# Mutating a minibinder against a phycobilisome protein

The starting design is a 93-residue helical minibinder that lays its second and third helices against the target, a phycobilisome protein from Cyanophyceae. No assay stands behind this account: the structures and all effects on binding are model predictions.

Target sequence: MYAINNQLSQQCIEADGRYLDAVEIRTFEKFAESYQTRLQVYQEVQQNSDALVLGALKKLSRRHPELIRKSGKRCHYDLSSTLRYAALSMLRDDVRFFDETVIIWLDTVLVAHRKYSKCTEAYTFLAEEIAHQLSHDAAHLLQPYMDSVIQLLDSHVK

Starting binder: SSEREREREDREYEKEIEDLEKELKDVIKDSDDPDEALKALGKLGKIAVKAVALLKKFVEKGVPKRLFQKALDLFKATQKQEDIALIIDWKNS

A model of the two together, with the target as the first chain:
């Protein structure tokens, strides 16, 4: 196991001993051009992660105070883990990694417990905190990952 | 232009790749410190950008396959740093 981006790593292996075509080069270019910005956003998220999670939980607490009293530690853990993996997946530019790690895990938990519906509002609040508190680049780069989480949550509400 | 000029340009590119390979070897000393890991990822990114720029240029101008392979191997090496990415995954904060 040794790739920042699994698809690019596989493309390098398949291209060994030959020239790359223009499509393959453009794929590598897109990864390289955005790398420094993605790293800066990762660092911004890491530095602000506690504040983002606590902000989301504060909003959740105002709507569901009993939930925070009973399950606040679990919500904090789940939000922190999701944020950490979203930032890591964004840095790797690897949506499949996020889907295979976080989305599958979260779906399993939601199916098994059904009582997490109020905690799922916290993920919407977390996305709001990211959009409001972080830089435009951070909000933009994290949006696809947060949208995936919210789409999963919406599928369980209905 | 001339064969001699092309050969000189190819040697210059090969030297550039070799210098980047040396920089890559100096990237990250075994450290659990997230600040050192972030610096290492920054250096990896710069090397990866330069490798892609070389690959793009080499596709456009048509260099010997050996030289193209060196640039590809350089980029591939920048992608083999998953352990660094795991180190910065909140490990120490």
């Amino acid at each position: 196991m040794y790739a920042i981006n699994n698809q690019l790593s596989q493309q390098c292996i398949e291209a060994d001993g030959r020239y790359l075509d223009a499509v393959e080069i453009r794929t590598f270019e897109k990864f390289a051009e955005s790398y420094q910005t993605r790293l800066q956003v990762y660092q911004e998220v890491q530095q602000n992660s506690d504040a983002l999670v606590l902000g989301a939980l504060k909003k959740l607490s105002r709507r569901h105070p009993e939930l925070i009293r009973k399950s606040g530690k679990r919500c904090h853990y789940d939000l922190s883990s999701t944020l950490r993996y979203a930032a890591l997946s964004m840095l790797r530019d690897d949506v499949r990694f996020f889907d295979e790690t976080v989305i599958i895990w979260l779906d399993t938990v939601l199916v098994a417990h059904r009582k997490y519906s109020k905690c799922t509002e916290a993920y919407t609040f977390l996305a709001e905190e990211i959009a409001h508190q972080l830089s435009h680049d951070a909000a933009h780069l994290l949006q696809p990952y947060m949208d995936s989480v919210i789409q999963l949550l919406d599928s369980h509400v209905k | 232009s001339s064969e001699r000029e092309r050969e000189r340009e190819d040697r210059e590119y090969e030297k550039e790749i070799e210098d980047l390979e040396k920089e890559l070897k100096d990237v990250i000393k075994d450290s659990d410190d997230p600040d050192e890991a972030l610096k290492a990822l920054g250096k990896l990114g710069k090397i990866a950008v330069k490798a892609v720029a070389l690959l793009k240029k080499f596709v456009e101008k048509g260099v010997p396959k050996r030289l193209f392979q060196k640039a590809l191997d350089l980029f591939k090496a920048t992608q083999k740093q998953e352990d660094i990415a795991l180190i910065i995954d909140w490990k120490n904060s």

The binder's helix 2 runs along target I25, F28, E29 and A32, and the following loop hydrogen-bonds to target Y19. Helix 3 passes target C12 through L20 and continues toward target Y42 and R84. All mutations are in the binder. Each variant is made from, and compared with, the best design so far, called the reference.

## 1. Position 75

A quick check on F to E at position 75: predicted gain, loss, or wash? A large loss.

Binder F75, in helix 3, rests against target C12 and F28. With glutamate, the model cannot place the binder reliably, probably because a charge is poorly tolerated on this nonpolar patch. The starting design remains the reference.

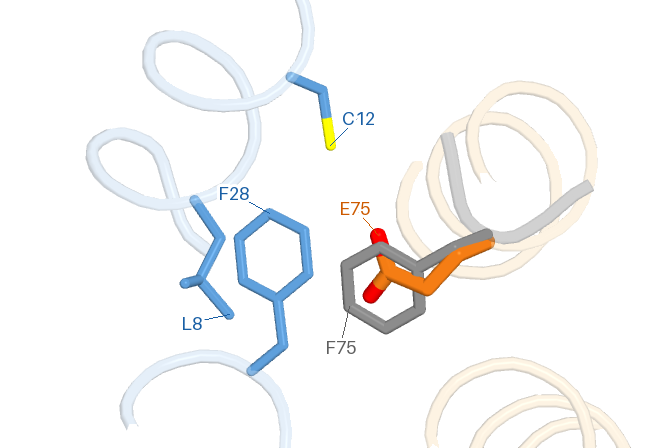
F to E at position 75, laid onto the reference pose near target L8, C12 and F28, with the old side chain gray, the new one orange and target residues blue. Only one of the repeated predictions is pictured each time, with dashes for its possible hydrogen bonds; the discussion ignores those that don't recur across predictions.

## 2. Position 45

Does G to V at position 45 cost any predicted binding? No, it gains binding.

Glycine, in helix 2, only grazes target Y35 and Q36, whereas valine nestles against both and reaches target L39. Some contacts shift elsewhere, but the likely benefit is a small hydrophobic side chain filling empty space. This variant becomes the reference.

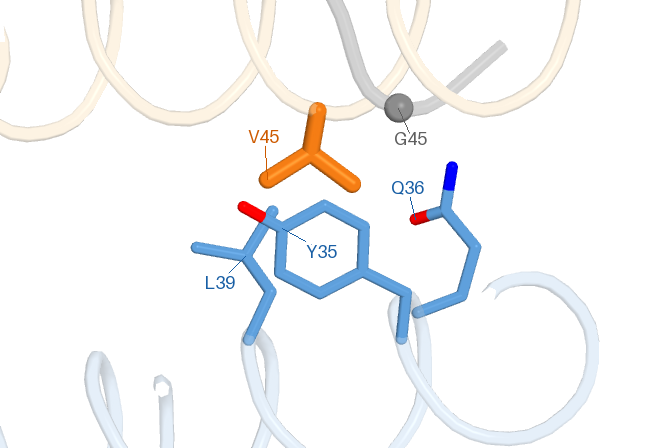
G to V at position 45, with target Y35, Q36 and L39.

## 3. Positions 55, 56 and 72

Would L to W at position 55, K to G at 56 and L to Q at 72 help or hurt? They are predicted to hurt badly.

Binder L55 touches target I25, binder K56 forms a salt bridge with target E29, and binder L72 lies against target A15 and F28. No dependable complex emerges. Added bulk, lost charge or new polarity could each be responsible, and the reference stays.

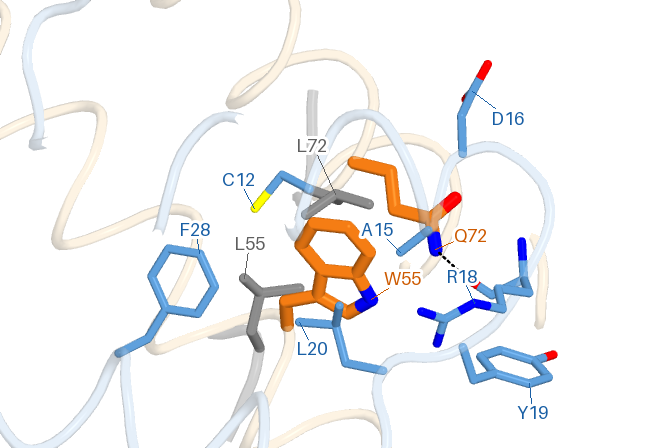
L to Q at position 72 and L to W at 55, with target residues including A15, L20 and F28.

## 4. Position 64

Should I expect P to R at position 64 to boost binding? No, expect a steep decline.

Both side chains merely brush target Y19, so local contacts do not explain the result. Proline may stiffen this loop, whose neighboring backbone bonds to that tyrosine. Farther off, binder Q79 changes hydrogen-bond partners. The mutation is dropped.

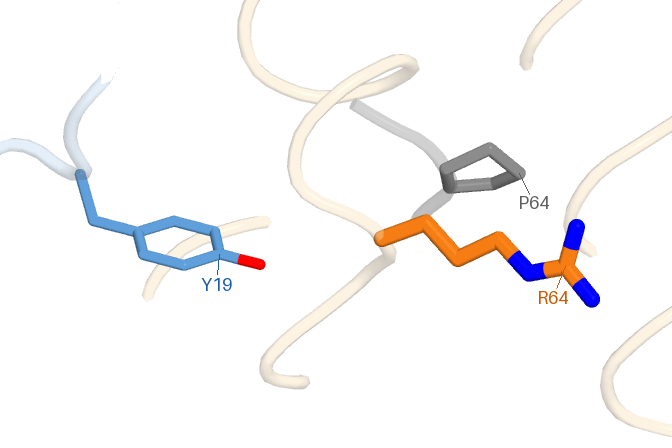
P to R at position 64, with target Y19.

## 5. Position 56

Is K to V at position 56 a predicted gain, loss, or wash? A large loss.

Lysine extends from helix 2 to pair with target E29. Valine, short and uncharged, hardly reaches target I25 or E29, and binder V52 loses touch with that glutamate too. The missing salt bridge is the likely cause, and lysine stays.

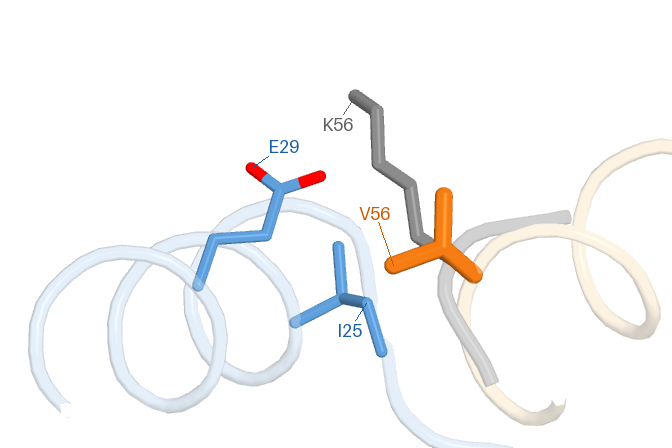
K to V at position 56, with target I25 and E29.

## 6. Positions 68, 75 and 82

Do F to R at position 68, F to Y at 75 and E to S at 82 cost anything? Yes, much of the predicted binding is lost.

Binder F68 sits against target Y19 and L20, binder F75 among target L8, C12, F28 and F31, and binder E82 just skims target M1. The variant's placement is uncertain. Polar groups in either phenylalanine's site may be unwelcome, but no single mutation can be blamed. None is kept.

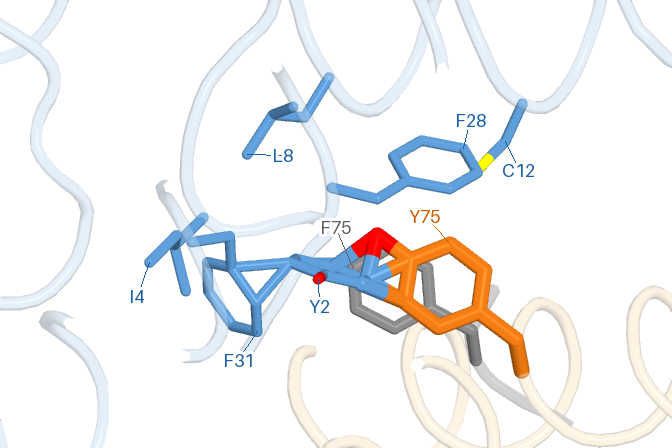
F to Y at position 75, with target residues including L8, C12, F28 and F31.

## 7. Position 56

Would K to Y at position 56 help or hurt the interaction? The prediction is that it hurts severely.

The model finds no trustworthy arrangement. Tyrosine is longer than valine but also lacks the charge to pair with target E29, suggesting that size cannot replace the salt bridge. The reference holds.

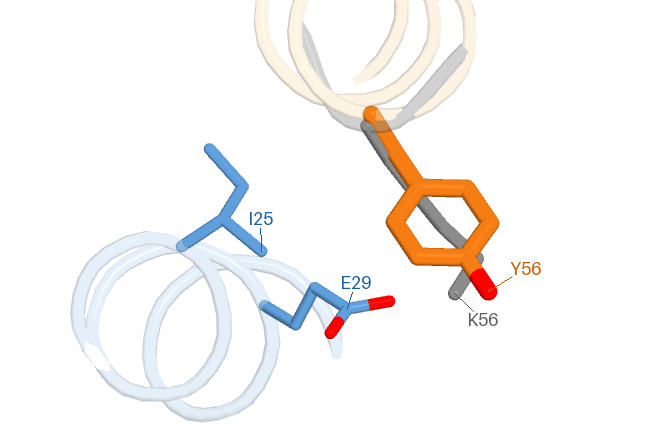
K to Y at position 56, laid onto the reference pose, with target I25 and E29.

## 8. Position 86

Should I expect L to E at position 86 to strengthen binding? No, expect a sharp decline.

Neither residue keeps a steady hold on the target, so the cause is unclear. Earlier in helix 3, binder K76 leaves target Y2, and binder Q79 loses its hydrogen bonds to target A3 and Y35, hinting at an indirect effect. Leucine stays.

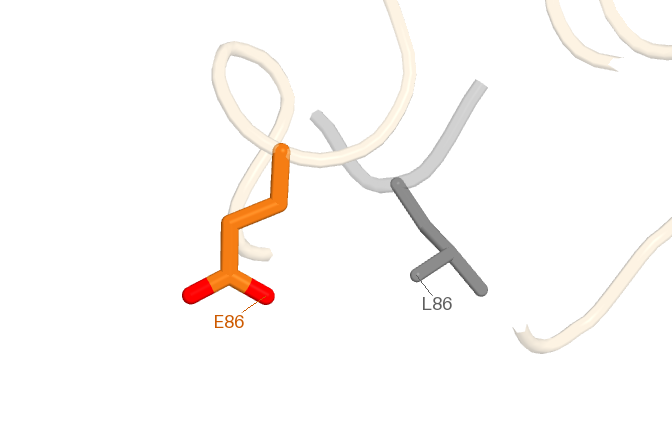
L to E at position 86, with no target residue close enough to draw.

## 9. Positions 38, 79 and 81

What is the forecast for L to D at position 38, Q to S at 79 and Q to E at 81: gain, loss, or wash? A wash.

Aspartate loosens the leucine's contact with target Q43. Serine gives up target F31 and the hydrogen bond to target Y35. Yet the backbone hydrogen bonds survive, from binder position 79 to target A3 and from 81 to target M1, which may explain the tolerance. The reference is unchanged.

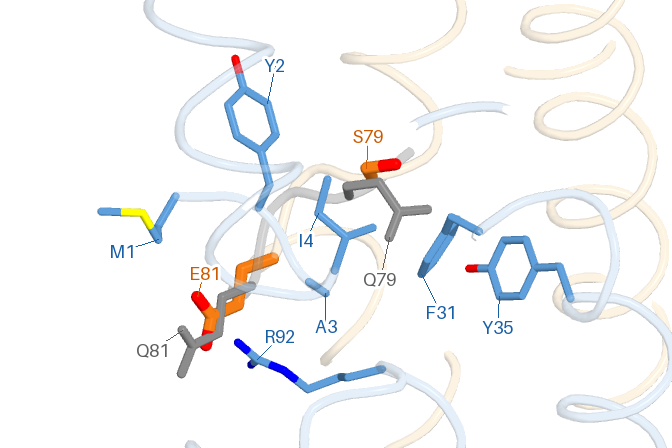
Q to S at position 79 and Q to E at 81, with target residues including M1, A3, F31 and Y35.

## 10. Positions 34, 42 and 82

Do P to L at position 34, G to T at 42 and E to L at 82 cost any binding? No, a gain is predicted.

Binder position 34, in a loop, stays clear of the target, and the new threonine only brushes target L39 and Q43. At 82, a glutamate that skimmed target M1 becomes a leucine seated against target A3 and Y35. That nonpolar fit is a plausible contributor, though it is not tested alone. All three mutations enter the new reference.

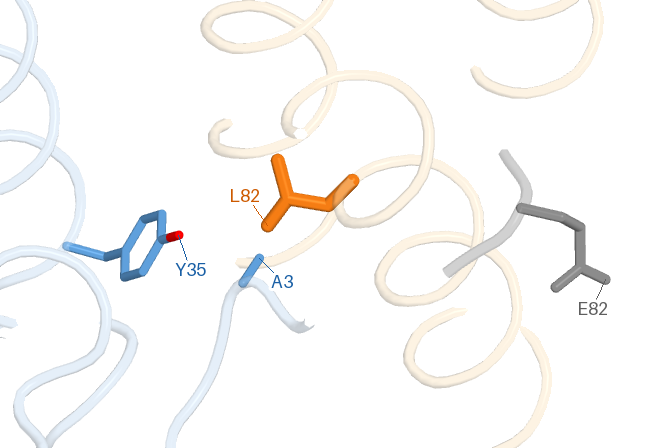
E to L at position 82, with the old binder laid onto the new pose beside target A3 and Y35.

## 11. Positions 69, 76 and 79

Would Q to I at position 69, K to L at 76 and Q to R at 79 help or hurt? They are expected to hurt greatly.

Binder Q69 hydrogen-bonds to target D16 and G17, binder K76 forms a salt bridge with the same aspartate, and binder Q79 touches target I4. The variant cannot be placed with confidence. Removing the aspartate's polar partners may matter, as may the long, charged arginine. The set is discarded.

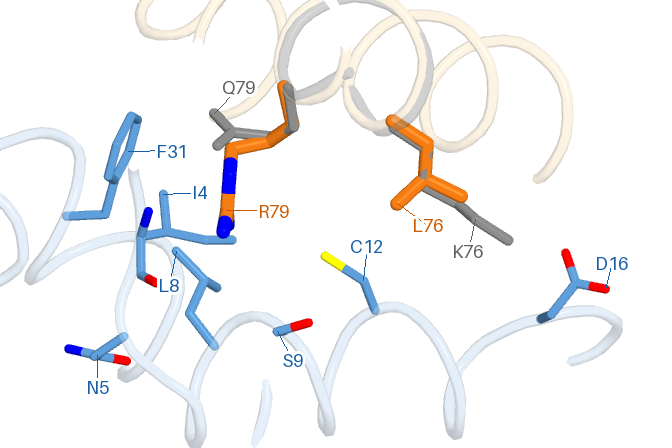
Q to R at position 79 and K to L at 76, laid onto the reference pose, with target residues including I4, C12 and D16.

## 12. Positions 75, 86 and 90

Should I expect a boost from F to L at position 75, L to E at 86 and W to A at 90? No, expect a major decline.

Leucine at 75 misses target F31. In the current reference, binder L86 meets target M1, A3, Y42 and L91, while binder W90 meets target M1, R84, Y85 and L88. Their replacements make no lasting contact and the binder shifts, probably because helix 3 loses much of its hydrophobic grip. The reference stands.

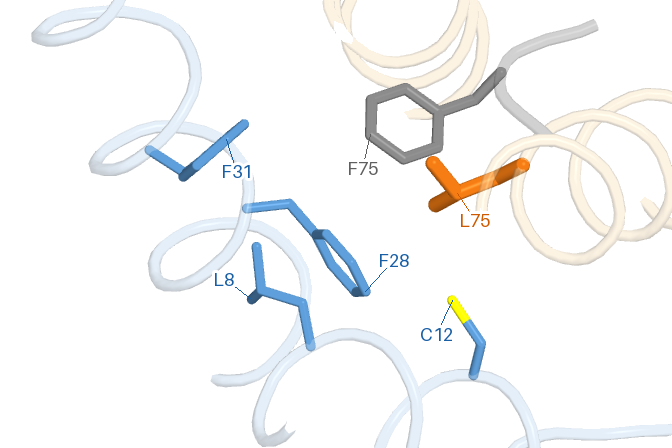
F to L at position 75, with target L8, C12, F28 and F31.

## 13. Positions 58, 79 and 86

A quick check on F to Y at position 58, Q to K at 79 and L to E at 86: predicted gain, loss, or wash? A loss.

Tyrosine newly reaches target Y19, and lysine trades contact with target I4 for packing against target L8 and F31 and hydrogen bonds to target N5 and S9. But glutamate gives up the leucine's contacts, and the binder moves. The additions apparently do not compensate, so nothing carries forward.

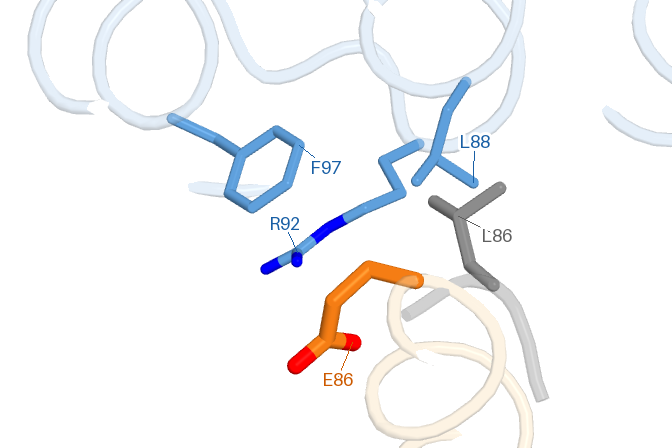
L to E at position 86, with the old binder laid onto the new pose near target L88, R92 and F97.

## 14. Position 75

Does F to L at position 75, on its own, cost anything? Yes, predicted binding falls steeply.

Phenylalanine spans target C12, F28 and F31, while leucine scarcely reaches target F28. Several helix 2 contacts also disappear. Being hydrophobic seems insufficient here, and the ring's size and shape probably matter. Phenylalanine stays.

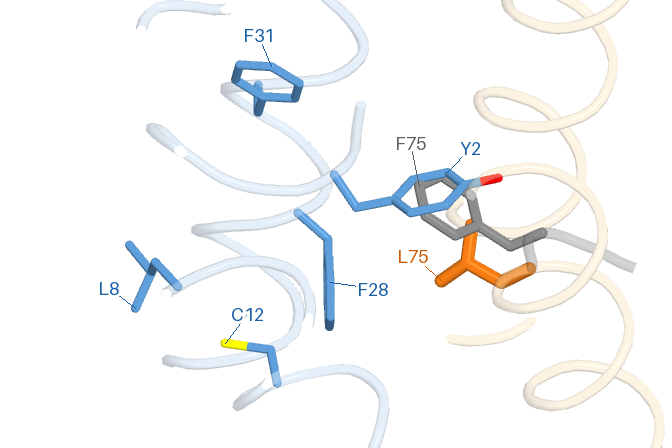
F to L at position 75, with target residues including C12, F28 and F31.

## 15. Position 52

Would V to I at position 52 help or hurt? It is predicted to hurt.

Both residues lie against target F28 and A32, but binder A48, V49 and L55 lose their contacts with that stretch, despite gains elsewhere. The extra carbon may nudge helix 2 out of a snug fit. Valine is retained.

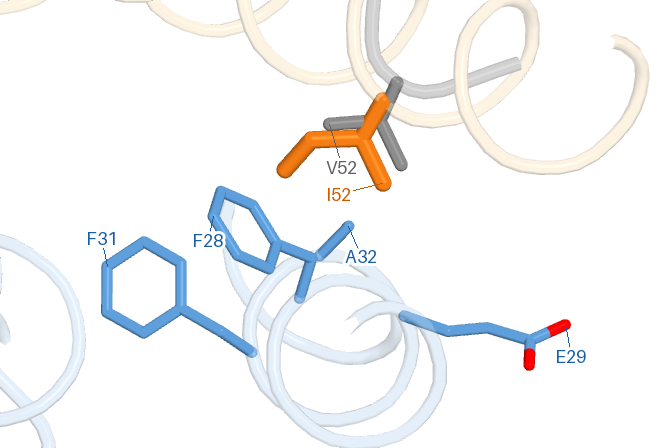
V to I at position 52, with target F28, E29, F31 and A32.

## 16. Positions 76, 87 and 93

Should I expect K to H at position 76, I to F at 87 and S to Y at 93 to improve binding? No, expect a decline.

Histidine loses the lysine's contact with target C12 and salt bridge to target D16. Phenylalanine touches target M1, as isoleucine does. Tyrosine exchanges serine's hydrogen bond to target R84 for packing against it and target Q46. The lost polar pairings may be the cost, and the reference stays.

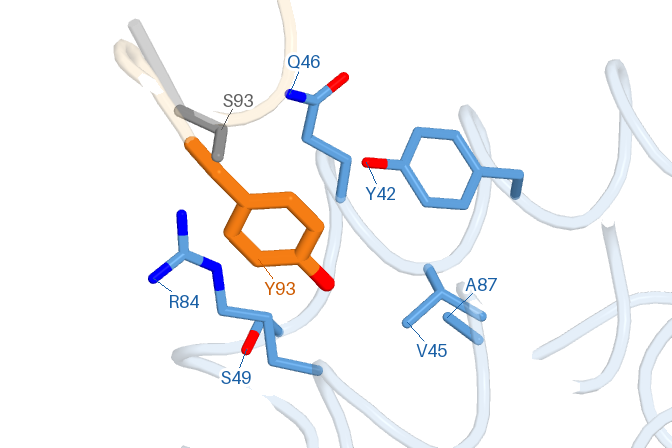
S to Y at position 93, with target residues including Q46 and R84.

## 17. Positions 56, 68 and 93

Are K to R at position 56, F to W at 68 and S to T at 93 a predicted gain, loss, or wash? A loss.

Arginine preserves the salt bridge to target E29. Tryptophan keeps target Y19 and L20 and adds a hydrogen bond to the backbone of target R18. Threonine touches target Q46 but drops the bond to target R84. Helix 2 contacts also rearrange, so the cause is unresolved. None is adopted.

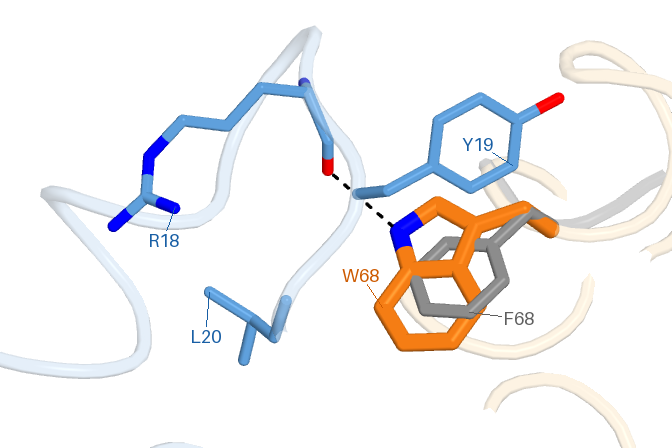
F to W at position 68, with target R18, Y19 and L20.

## 18. Position 77

Does A to L at position 77 cost any binding? No, predicted binding holds about level.

Neither side chain engages the target from this spot in helix 3, so the added bulk seems to have nothing to grip. The reference keeps alanine.

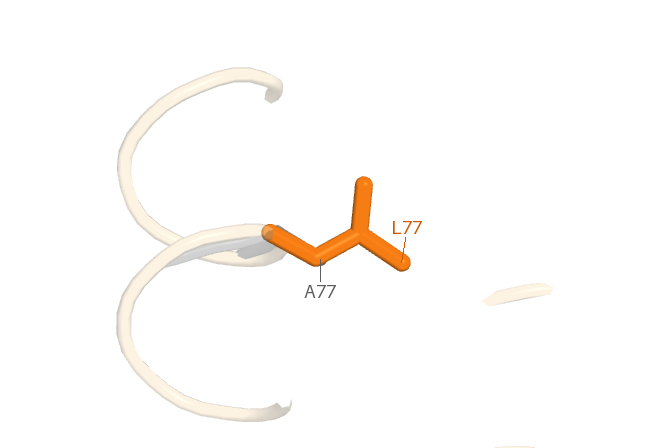
A to L at position 77, with no target residue near enough to draw.

## What this target wants

The best design is variant 10, carrying P to L at position 34, G to T at 42, G to V at 45 and E to L at 82. It is predicted to bind far better than the start, with a confidently modelled interface.

Final binder: SSEREREREDREYEKEIEDLEKELKDVIKDSDDLDEALKALTKLVKIAVKAVALLKKFVEKGVPKRLFQKALDLFKATQKQLDIALIIDWKNS

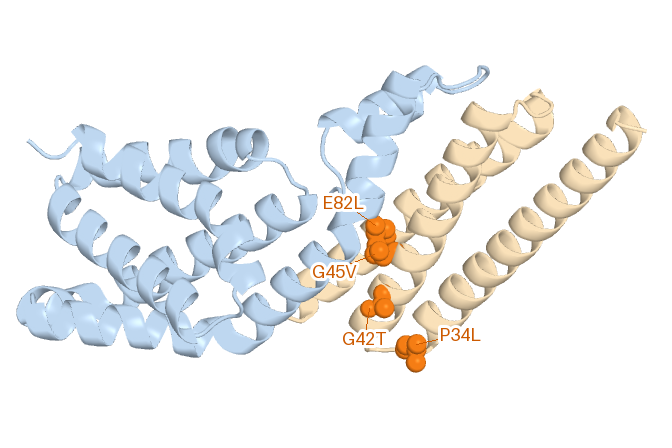
The whole final complex, with the target pale blue, the binder pale orange and side chains that differ from the start as orange spheres.

The predictions favor closely fitted nonpolar side chains: phenylalanine at binder position 75 against target C12, F28 and F31, valine at 45 against target Y35 and Q36, and valine rather than isoleucine at 52. They also favor lysine at 56, opposite target E29, proline at 64 and leucine at 86.

Evidence from combined mutations is less certain. It supports binder L82 against target A3 and Y35, binder F68 against target Y19 and L20, binder W90 against target Y85 and L88, and binder Q69 and K76 as polar partners for target D16.

The predictions argue against shrinking or charging the side chain at binder position 75, removing the positive charge at 56, or placing glutamate at 86. Extra bulk looks useful where it fills a gap, but not where the fit is already close or the target is out of reach.